# Design review: a nanobody against O67189

The starting nanobody sat with CDR3 against the helices of its target, UniProt O67189, and CDR2 beside the target's N-terminal strand.

Target sequence: METTIFQFQKTFFTKPPKERVFVLHGEEQYLIRTFLSKLKEKYGENYTVLWGDEISEEEFYTALSETSIFGGSKEKAVVIYNFGDFLKKLGRKKKEKERLIKVLRNVKSNYVFIVYDAKLQKQELSSEPLKSVASFGGIVVANRLSKERIKQLVLKKFKEKGINVENDALEYLLQLTGYNLMELKLEVEKLIDYASEKKILTLDEVKRVAFSVSENVNVFEFVDLLLLKDYEKALKVLDSLISFGIHPLQIMKILSSYALKLYTLKRLEEKGEDLNKAMESVGIKNNFLKMKFKSYLKANSKEDLKNLILSLQRIDAFSKLYFQDTVQLLRDFLTSRLEREVVKNTSHGG

Starting design: QVQLQESGGGLVQPGGSLRLSCAASGFTFSSYDMSWVRQAPGEGREWVSSISDSGGYTYYADSVKGRFTIARDNVKNTLYLLMDSLKSDDTAVYYCAKEDYDWDFSGSFDYWGQGTQVTVSS

Modelled complex:
């Protein structure tokens, strides 16, 4: 059986299928997480998670072969992550793969969900044991939603509450979140609360209220503050990013990308290139980003950007070669820049 | 505005065949799953078949599996139901329905056609 996660979710919770073993995979991982959240709510204490990289063969087969006799009439939902790592533990012996397939085929009392964190290729789905699972169980795919479908979902939510959202405000929200469904759900709920009495949302209001917690958007706030030389606020945002669990290498990647683009734009300006065309040549096509980059270019000299790039290269090198804490190195950099700004201002004012 | 317009119904003998069509307009047809739902006299509505937005996945109620085929043409914005081996139990008004999803992705039908009558009678 092969199906989409939309159809599978509809039928599983109302008229469960006869099949007991399912593979969940796809590009839209939020849909898989939403399904598993509903599954956990339905099964409660009978919801079991197995980590294929941590579990032994004996624990795996015990979890799958538990009978309703010991748990009464209660069926269980067994969710398996990192199944590829479990397969590596089994090795290449065909007897072990045949045993695994036999155990999976004979699941009677429980449901088993083999969860992948990406979309599987045809080659992977055609290999054992997944080929056999497709025969006696099911393959469930979570395909990416179109941007148009996501836009209509957002519009539907605002319409249900009688809220008119301006087109530029909507486009800003979609771009801010990168069409990320988890973030969009949270921000739309906040915006609905904000506009509950006014019933209209403008671009300026969305800019004030909407906040992205995605690692990319939060990191852009930090980069914005740093490039505009607001080092005190940048330090506060950095601490917030780390407390939310944002990986410091993501911060370094985005900051380095922006610094390199800005340096390139300075060089193109020196050669007489039109700034708008230059921005498009380095991948900056959005009018909002063009506006931000114009501000960054005004705030930073070519020498400022060169020194920033060199500092980031040193931070990256020390993190990798000496296993030093990337976050602390970045804090030390910002603290040093903040102290230089204070000295500069007091010596000129003073 | 969303519009769904069914056609192709009629009277047919048991064992016969019919092809239903549904012309869609007022929305991006290729972005939505579509379904056929039927309603027999005095009965509630019964889901018959669904097809994914791309047409790559098809689903059937057990009562029609093997006899009915759902298809879509995303260029012509048209949904089809090919019905073979028709039985008296298939007598119903057949509706084309556009699927919609909430944030928890529970499915519902937000727009329906007017329906087309299918009567299977000896």
């Amino acid at each position: 059986m092969e199906t989409t996660i939309f159809q599978f979710q509809k039928t599983f919770f109302t008229k469960p299928p006869k099949e007991r073993v399912f593979v969940l995979h796809g590009e839209e991982q939020y849909l898989i997480r939403t399904f598993l959240s509903k599954l956990k709510e339905k099964y409660g204490e009978n919801y079991t998670v197995l980590w294929g990289d941590e579990i032994s063969e004996e624990e795996f087969y015990t979890a799958l072969s538990e009978t309703s006799i010991f748990g009464g009439s209660k069926e269980k939902a067994v969710v398996i992550y990192n199944f590829g790592d479990f397969l590596k533990k089994l090795g290449r012996k065909k007897k072990e793969k045949e045993r695994l397939i036999k155990v999976l085929r004979n699941v009677k009392s429980n449901y088993v969900f083999i969860v992948y964190d990406a979309k599987l290729q045809k080659q992977e789905l055609s290999s054992e044991p997944l080929k056999s699972v497709a025969s006696f169980g099911g393959i469930v795919v979570a395909n990416r939603l179109s941007k148009e479908r996501i836009k209509q979902l957002v519009l539907k939510k605002f319409k249900e509450k009688g809220i008119n959202v301006e087109n530029d405000a909507l486009e800003y929200l979609l771009q801010l979140t990168g069409y990320n469904l988890m973030e969009l759900k949270l921000e739309v709920e906040k915006l609905i609360d904000y506009a509950s009495e006014k019933k209209i949302l403008t671009l300026d209001e969305v800019k004030r209220v909407a906040f992205s917690v995605s690692e990319n958007v939060n990191v852009f706030e930090f980069v914005d503050l740093l490039l505009l030389k607001d080092y005190e606020k940048a330090l506060k945002v950095l601490d917030s990013l780390i407390s939310f669990g944002i990986h410091p290498l993501q911060i370094m990647k985005i900051l380095s990308s922006y610094a390199l683009k800005l340096y390139t734009l300075k060089r193109l300006e020196e050669k007489g290139e039109d700034l708008n065309k230059a921005m498009e040549s380095v991948g900056i096509k959005n009018n909002f980003l063009k506006m931000k980059f114009k501000s960054y270019l005004k705030a930073n000299s070519k020498e400022d950007l060169k020194n920033l790039i060199l500092s980031l290269q040193r931070i990256d090198a020390f993190s990798k070669l000496y296993f030093q804490d990337t976050v602390q190195l970045l804090r030390d950099f910002l603290t040093s820049r903040l102290e230089r700004e204070v000295v500069k201002n007091t010596s000129h004012g003073g | 505005q969303v519009q769904l317009q069914e056609s192709g119904g009629g009277l047919v003998q048991p064992g016969g065949s019919l092809r239903l069509s549904c012309a869609a307009s007022g929305f991006t047809f290729s972005s939505y799953d579509m379904s056929w739902v039927r309603q027999a006299p005095g009965e509630g509505r019964e889901w018959v078949s669904s097809i994914s937005d791309s047409g790559g996945y098809t689903y059937y109620a057990d009562s029609v599996k093997g006899r009915f085929t759902i298809a879509r043409d995303n260029v012509k914005n048209t949904l089809y139901l090919l019905m073979d081996s028709l039985k008296s139990d298939d007598t119903a008004v057949y509706y084309c329905a556009k699927e919609d999803y909430d944030w928890d992705f529970s499915g519902s039908f937000d727009y329906w056609g007017q329906g087309t009558q299918v009567t299977v009678s000896s």

Numbering is sequential along each chain, not an antibody scheme. Every structure and binding outcome here was computed, and nothing was measured.

Binder W103 and F105 rested on a largely hydrophobic surface that included target Y30, L31, L153, V154 and L181. Binder E99 and D100 formed salt bridges with target K10 and K156, respectively, while binder Y57 and Y59 hydrogen-bonded to the strand.

## The CDR3 flanks and the N-terminal strand

In trial 1, Y101->H with S108->D lowered predicted affinity. Binder Y101 had lain against target F6 and R149, while position 108 had no stable partner. The variant could not be placed reliably, so weaker aromatic packing was only a possible cause.

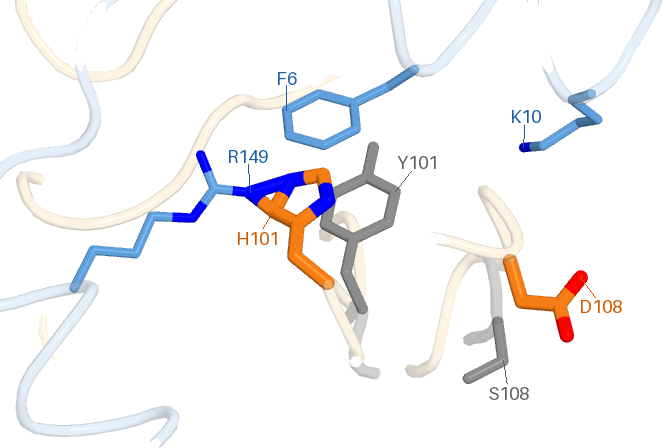
Y101->H and S108->D near target F6, K10 and R149, with old side chains gray, new ones orange and target residues blue. Only one of the repeated predictions is pictured each time, with dashes for its possible hydrogen bonds; the text goes by what most predictions agree on, which may be fewer bonds.

Trial 2, Y57->H with S108->E, left predicted affinity about level and was not kept. Histidine gave up the tyrosine's contacts with the target strand and only grazed target K119 and N143. Binder E108 found no lasting partner.

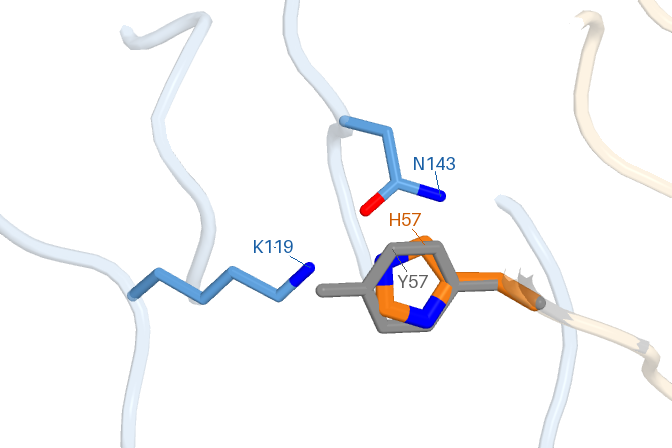
Y57->H near target K119 and N143, with the old binder overlaid on the new pose.

With G107->S in trial 3, predicted affinity fell slightly. The serine brushed target K10, and binder W103 lost target L181, but CDR1 gained contacts, leaving the cause unclear.

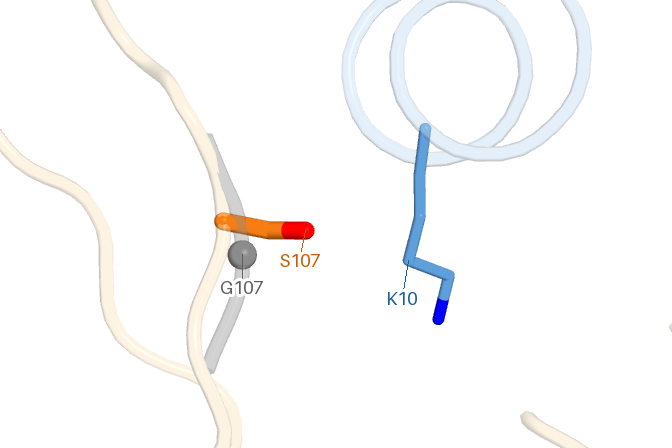
G107->S beside target K10.

Trial 4 combined S50->Y and S106->T, and predicted affinity rose, making this the running best. Binder S50 had scarcely reached the target, whereas tyrosine lay against target T4 and Q7 and hydrogen-bonded to T4 in place of binder Y59. Position 106 stayed marginal, which suggested, without proving, that the tyrosine's reach mattered.

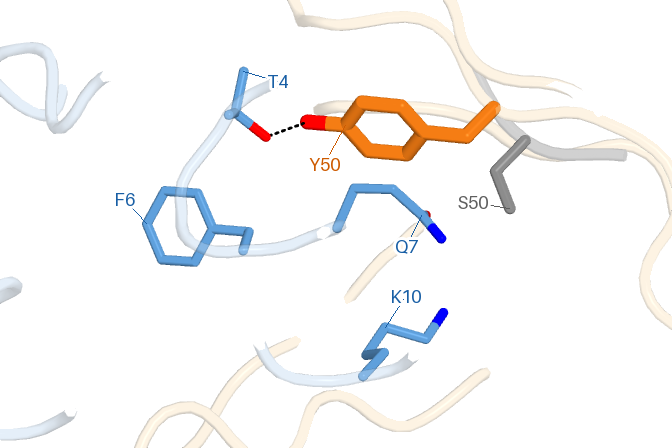
S50->Y with target T4, F6, Q7 and K10.

## The helical face and its basic rim

Trial 5's S31->R, T58->R and D100->Y were expected to reduce affinity greatly, and no reliable pose emerged. They removed the salt bridge to target K156 and added positive charge near a lysine-rich surface. Either could have contributed.

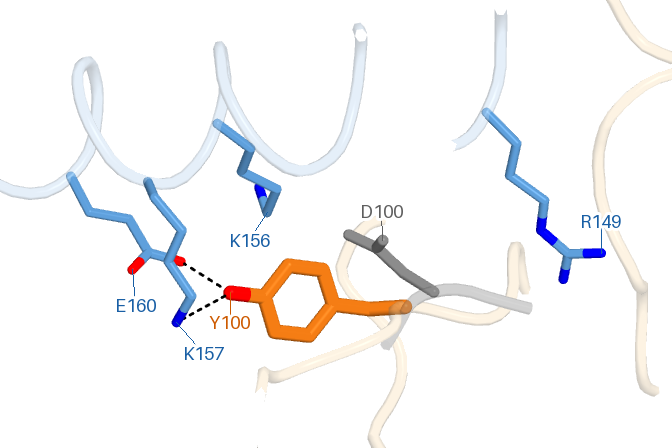
D100->Y with target R149, K156, K157 and E160.

In trial 6, Y59->T, D102->I, W103->M and D104->W sent predicted affinity far down. Binder W103 had spread across target L153, V154, L181 and their neighbors, a surface methionine might cover poorly. Without a dependable pose, no single substitution could be blamed.

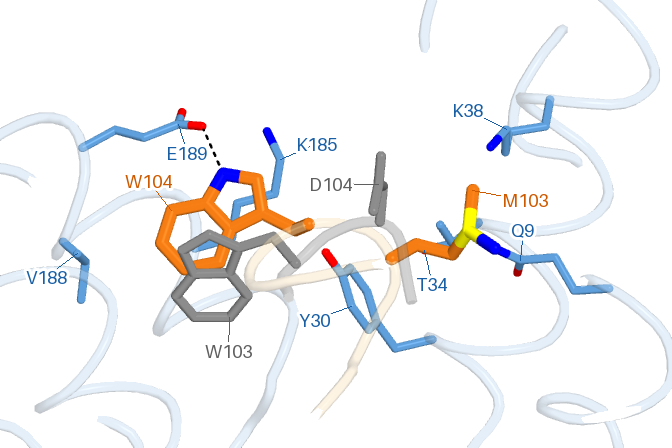
W103->M and D104->W with target Q9, Y30, T34, K38, K185, V188 and E189.

Trial 7 introduced Y57->S, T106->S, S108->Y and Y111->H, which raised predicted affinity and were all carried forward. Binder S57 let go of the strand, S106 hydrogen-bonded to target K38, and binder Y108 and H111 made little or no contact. The pose shifted, pairing binder D33 with target R149 in a salt bridge. Binder S31 gained a backbone hydrogen bond to target S146, and binder Y50 switched its bond from target T4 to N143. The benefit may have come from this reseating as a whole.

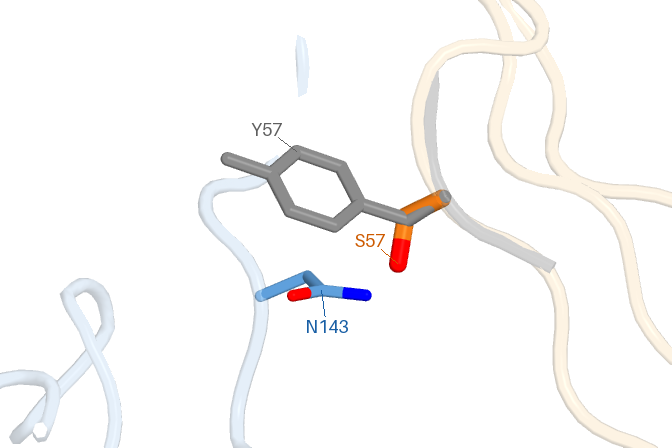
Y57->S near target N143, with the old binder overlaid on the new pose.

F109->W, in trial 8, made little difference to predicted affinity and was dropped. The larger ring met the same target residues, F6 and K10, so its extra area apparently added little.

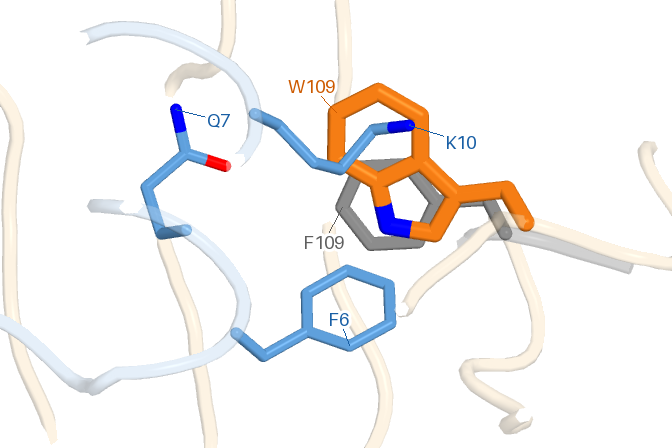
F109->W with target F6, Q7 and K10.

Trial 9 paired D104->E with S106->T, and predicted affinity fell sharply. Glutamate kept the salt bridge to target K185 but approached the like-charged target E189. Both new residues hydrogen-bonded to target Q9 and K38, yet CDR1 lost its links to target S146 and R149. Those losses and the repulsion plausibly outweighed the added bonds.

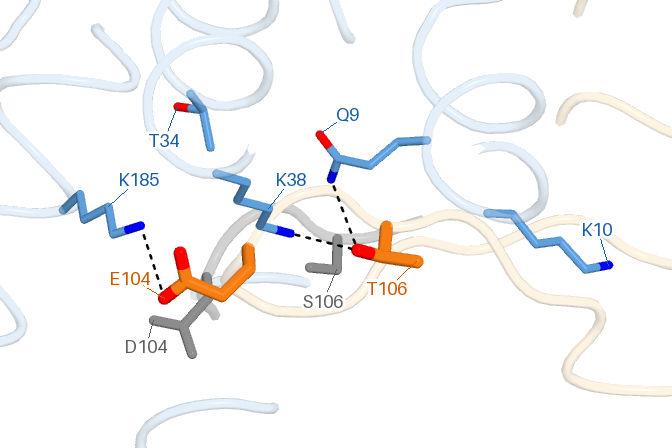
D104->E and S106->T with target Q9, K10, T34, K38 and K185.

## CDR1, CDR2 and the strand edge

Y50->S, S57->H and S106->D, in trial 10, were expected to reduce affinity by a wide margin. Binder H57 reached target E2 and T4, and binder D106 formed a salt bridge with target K38. However, serine lacked the tyrosine's contacts with target T4 and N143, and the pose moved, separating CDR1 from target S146, E148 and its R149 salt bridge.

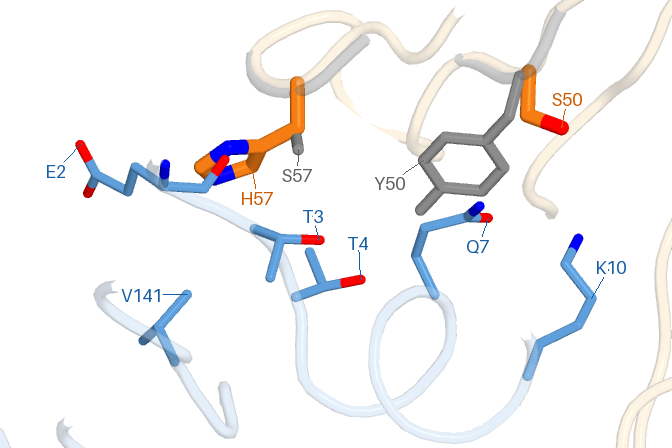
Y50->S and S57->H near target E2, T3, T4, Q7, K10 and V141, with the old binder overlaid on the new pose.

In trial 11, D33->W with Y50->S caused a large fall in predicted affinity and left the pose uncertain. Tryptophan could not replace the charge pairing with target R149, and serine was probably too short to reach target T4. Their effects could not be separated.

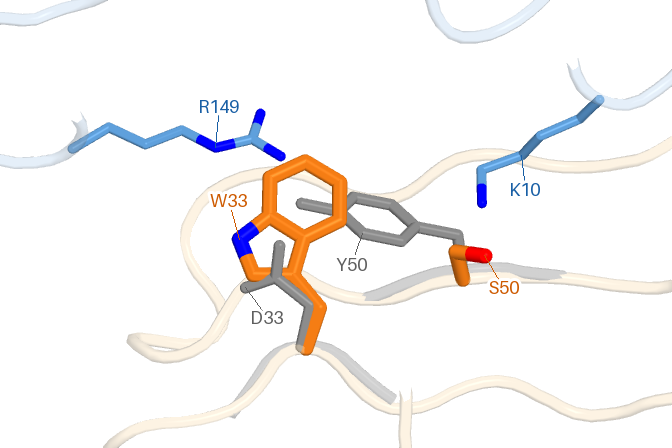
D33->W and Y50->S near target K10 and R149, with the old binder overlaid on the new pose.

Trial 12 made Y50->Q alone, and predicted affinity rose slightly, giving a new running best. Glutamine stayed against target T4 and hydrogen-bonded to it, while binder Y59 took over the bond to target N143. Reach and a polar tip thus seemed sufficient without a ring.

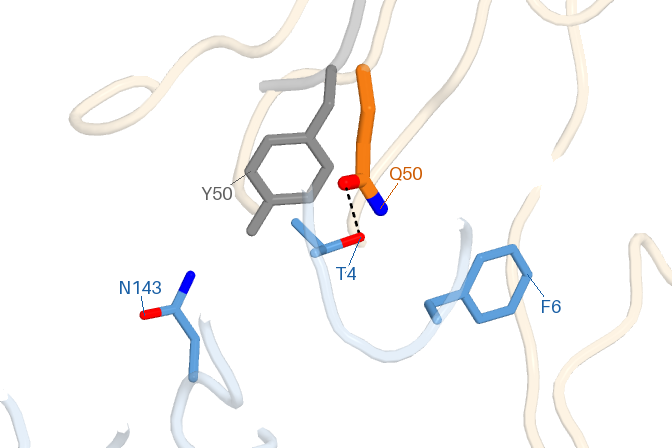
Y50->Q with target T4, F6 and N143.

After S57->E in trial 13, predicted affinity was essentially unchanged, so serine stayed. Where serine had no stable contact, glutamate formed a salt bridge with target K119 and a hydrogen bond with target N143. Binder Y59 and Y108 lost hydrogen bonds, perhaps cancelling the gain.

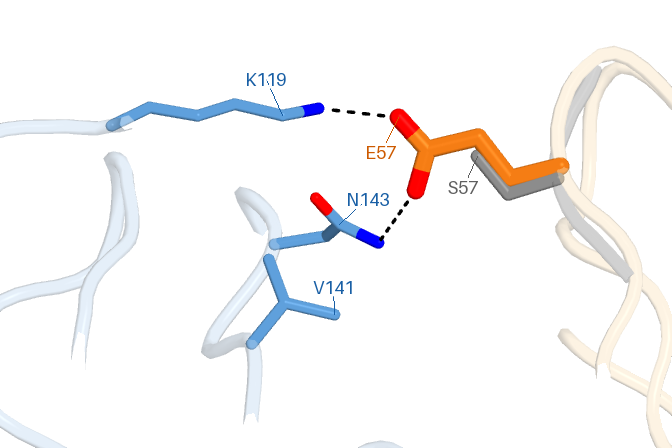
S57->E with target K119, V141 and N143.

## The CDR3 tip and target K156

Trial 14 brought E99->Y, W103->Q and F105->T, and predicted affinity dropped steeply. Binder E99 had touched target F6, while the two rings had covered target Y30, L31, L153, V154 and V188. Smaller polar side chains probably suited that surface poorly, though no trustworthy pose was available to confirm it.

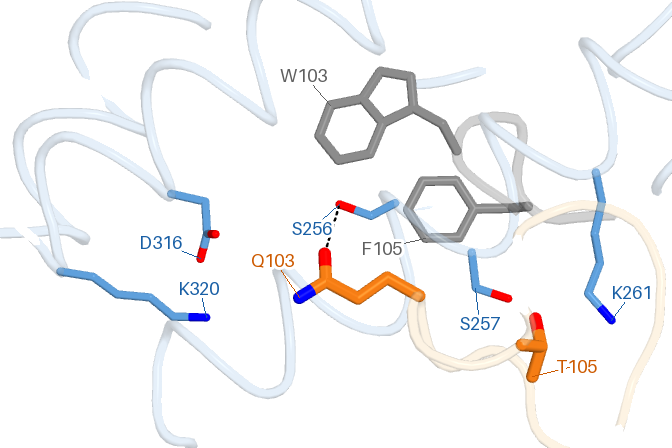
W103->Q and F105->T with target S256, S257, K261, D316 and K320, with the old binder overlaid on the new pose.

D100->E, in trial 15, was expected to enhance affinity slightly and joined the running best. The salt bridge to target K156 persisted, binder Y101 gained target L153, and binder F105 added a backbone hydrogen bond to target K38. The longer acid may have given the loop room to settle.

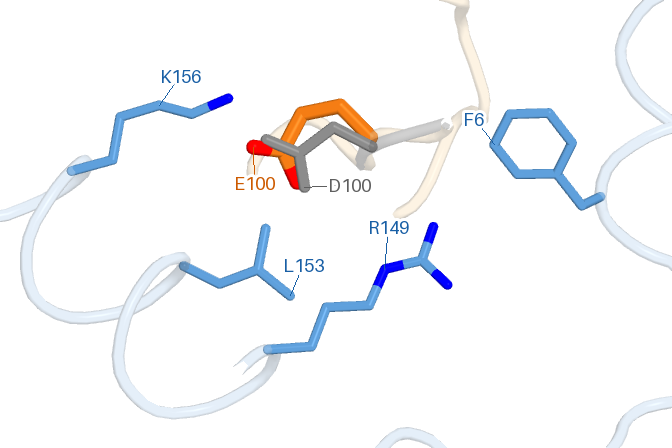
D100->E with target F6, R149, L153 and K156.

Trial 16 combined Q50->S, D53->Y and E100->D, and predicted affinity fell heavily. Serine bonded to target K10 instead of T4, and tyrosine met target Q152. Aspartate kept target K156 but lay near the acidic target E160. The pose shifted and CDR1 lost contacts with target S146, E148 and R149, a likely part of the cost.

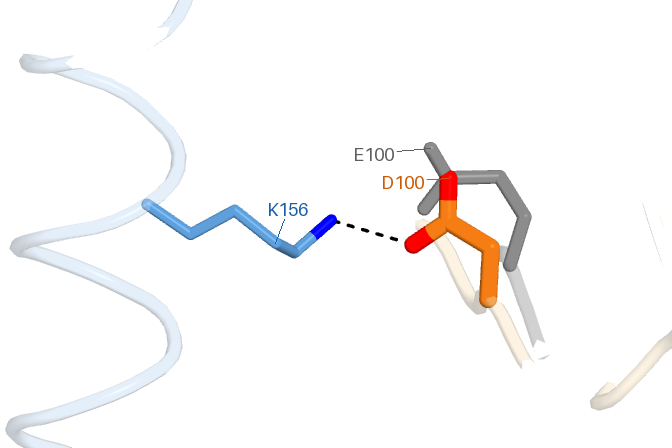
E100->D near target K156, with the old binder overlaid on the new pose.

## The whole interface

The best design came from trial 15. It carried S50->Q, Y57->S, D100->E, S108->Y and Y111->H, and its predicted affinity was far above that of the start.

Final design: QVQLQESGGGLVQPGGSLRLSCAASGFTFSSYDMSWVRQAPGEGREWVSQISDSGGSTYYADSVKGRFTIARDNVKNTLYLLMDSLKSDDTAVYYCAKEEYDWDFSGYFDHWGQGTQVTVSS

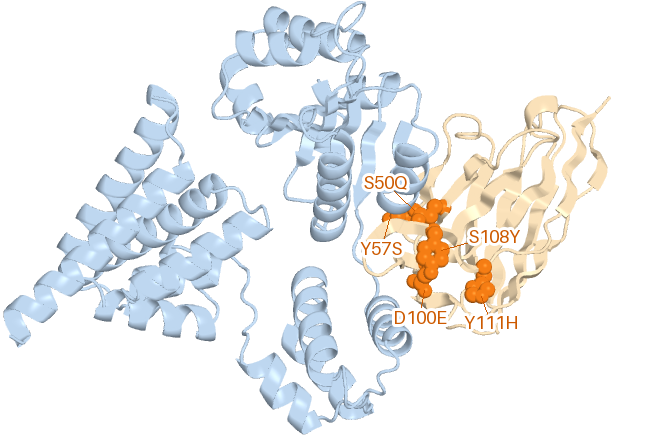
The final complex, with the target pale blue, the binder pale orange and side chains that differ from the start as orange spheres.

The predictions favored large aromatics at binder 101, 103 and 105 over the target's hydrophobic helical face. Around them, they favored acids at binder 33, 100 and 104, facing target R149, K156 and K185, respectively. Most of this evidence came from combined substitutions, although the slight preferences for glutamate over aspartate at 100 and glutamine over tyrosine at 50 were each isolated. Binder position 50 did best with a polar side chain long enough to reach target T4, and binder S106 supplied a hydrogen bond to target K38. Binder 57 and 109 tolerated change.

The predictions disfavored combinations that shrank the CDR3 aromatics, removed the rim acids, returned binder 50 to serine or brought an acid close to target E160 or E189. New polar contacts did not rescue predicted affinity in variants where CDR1 lost its hold around target S146 and R149.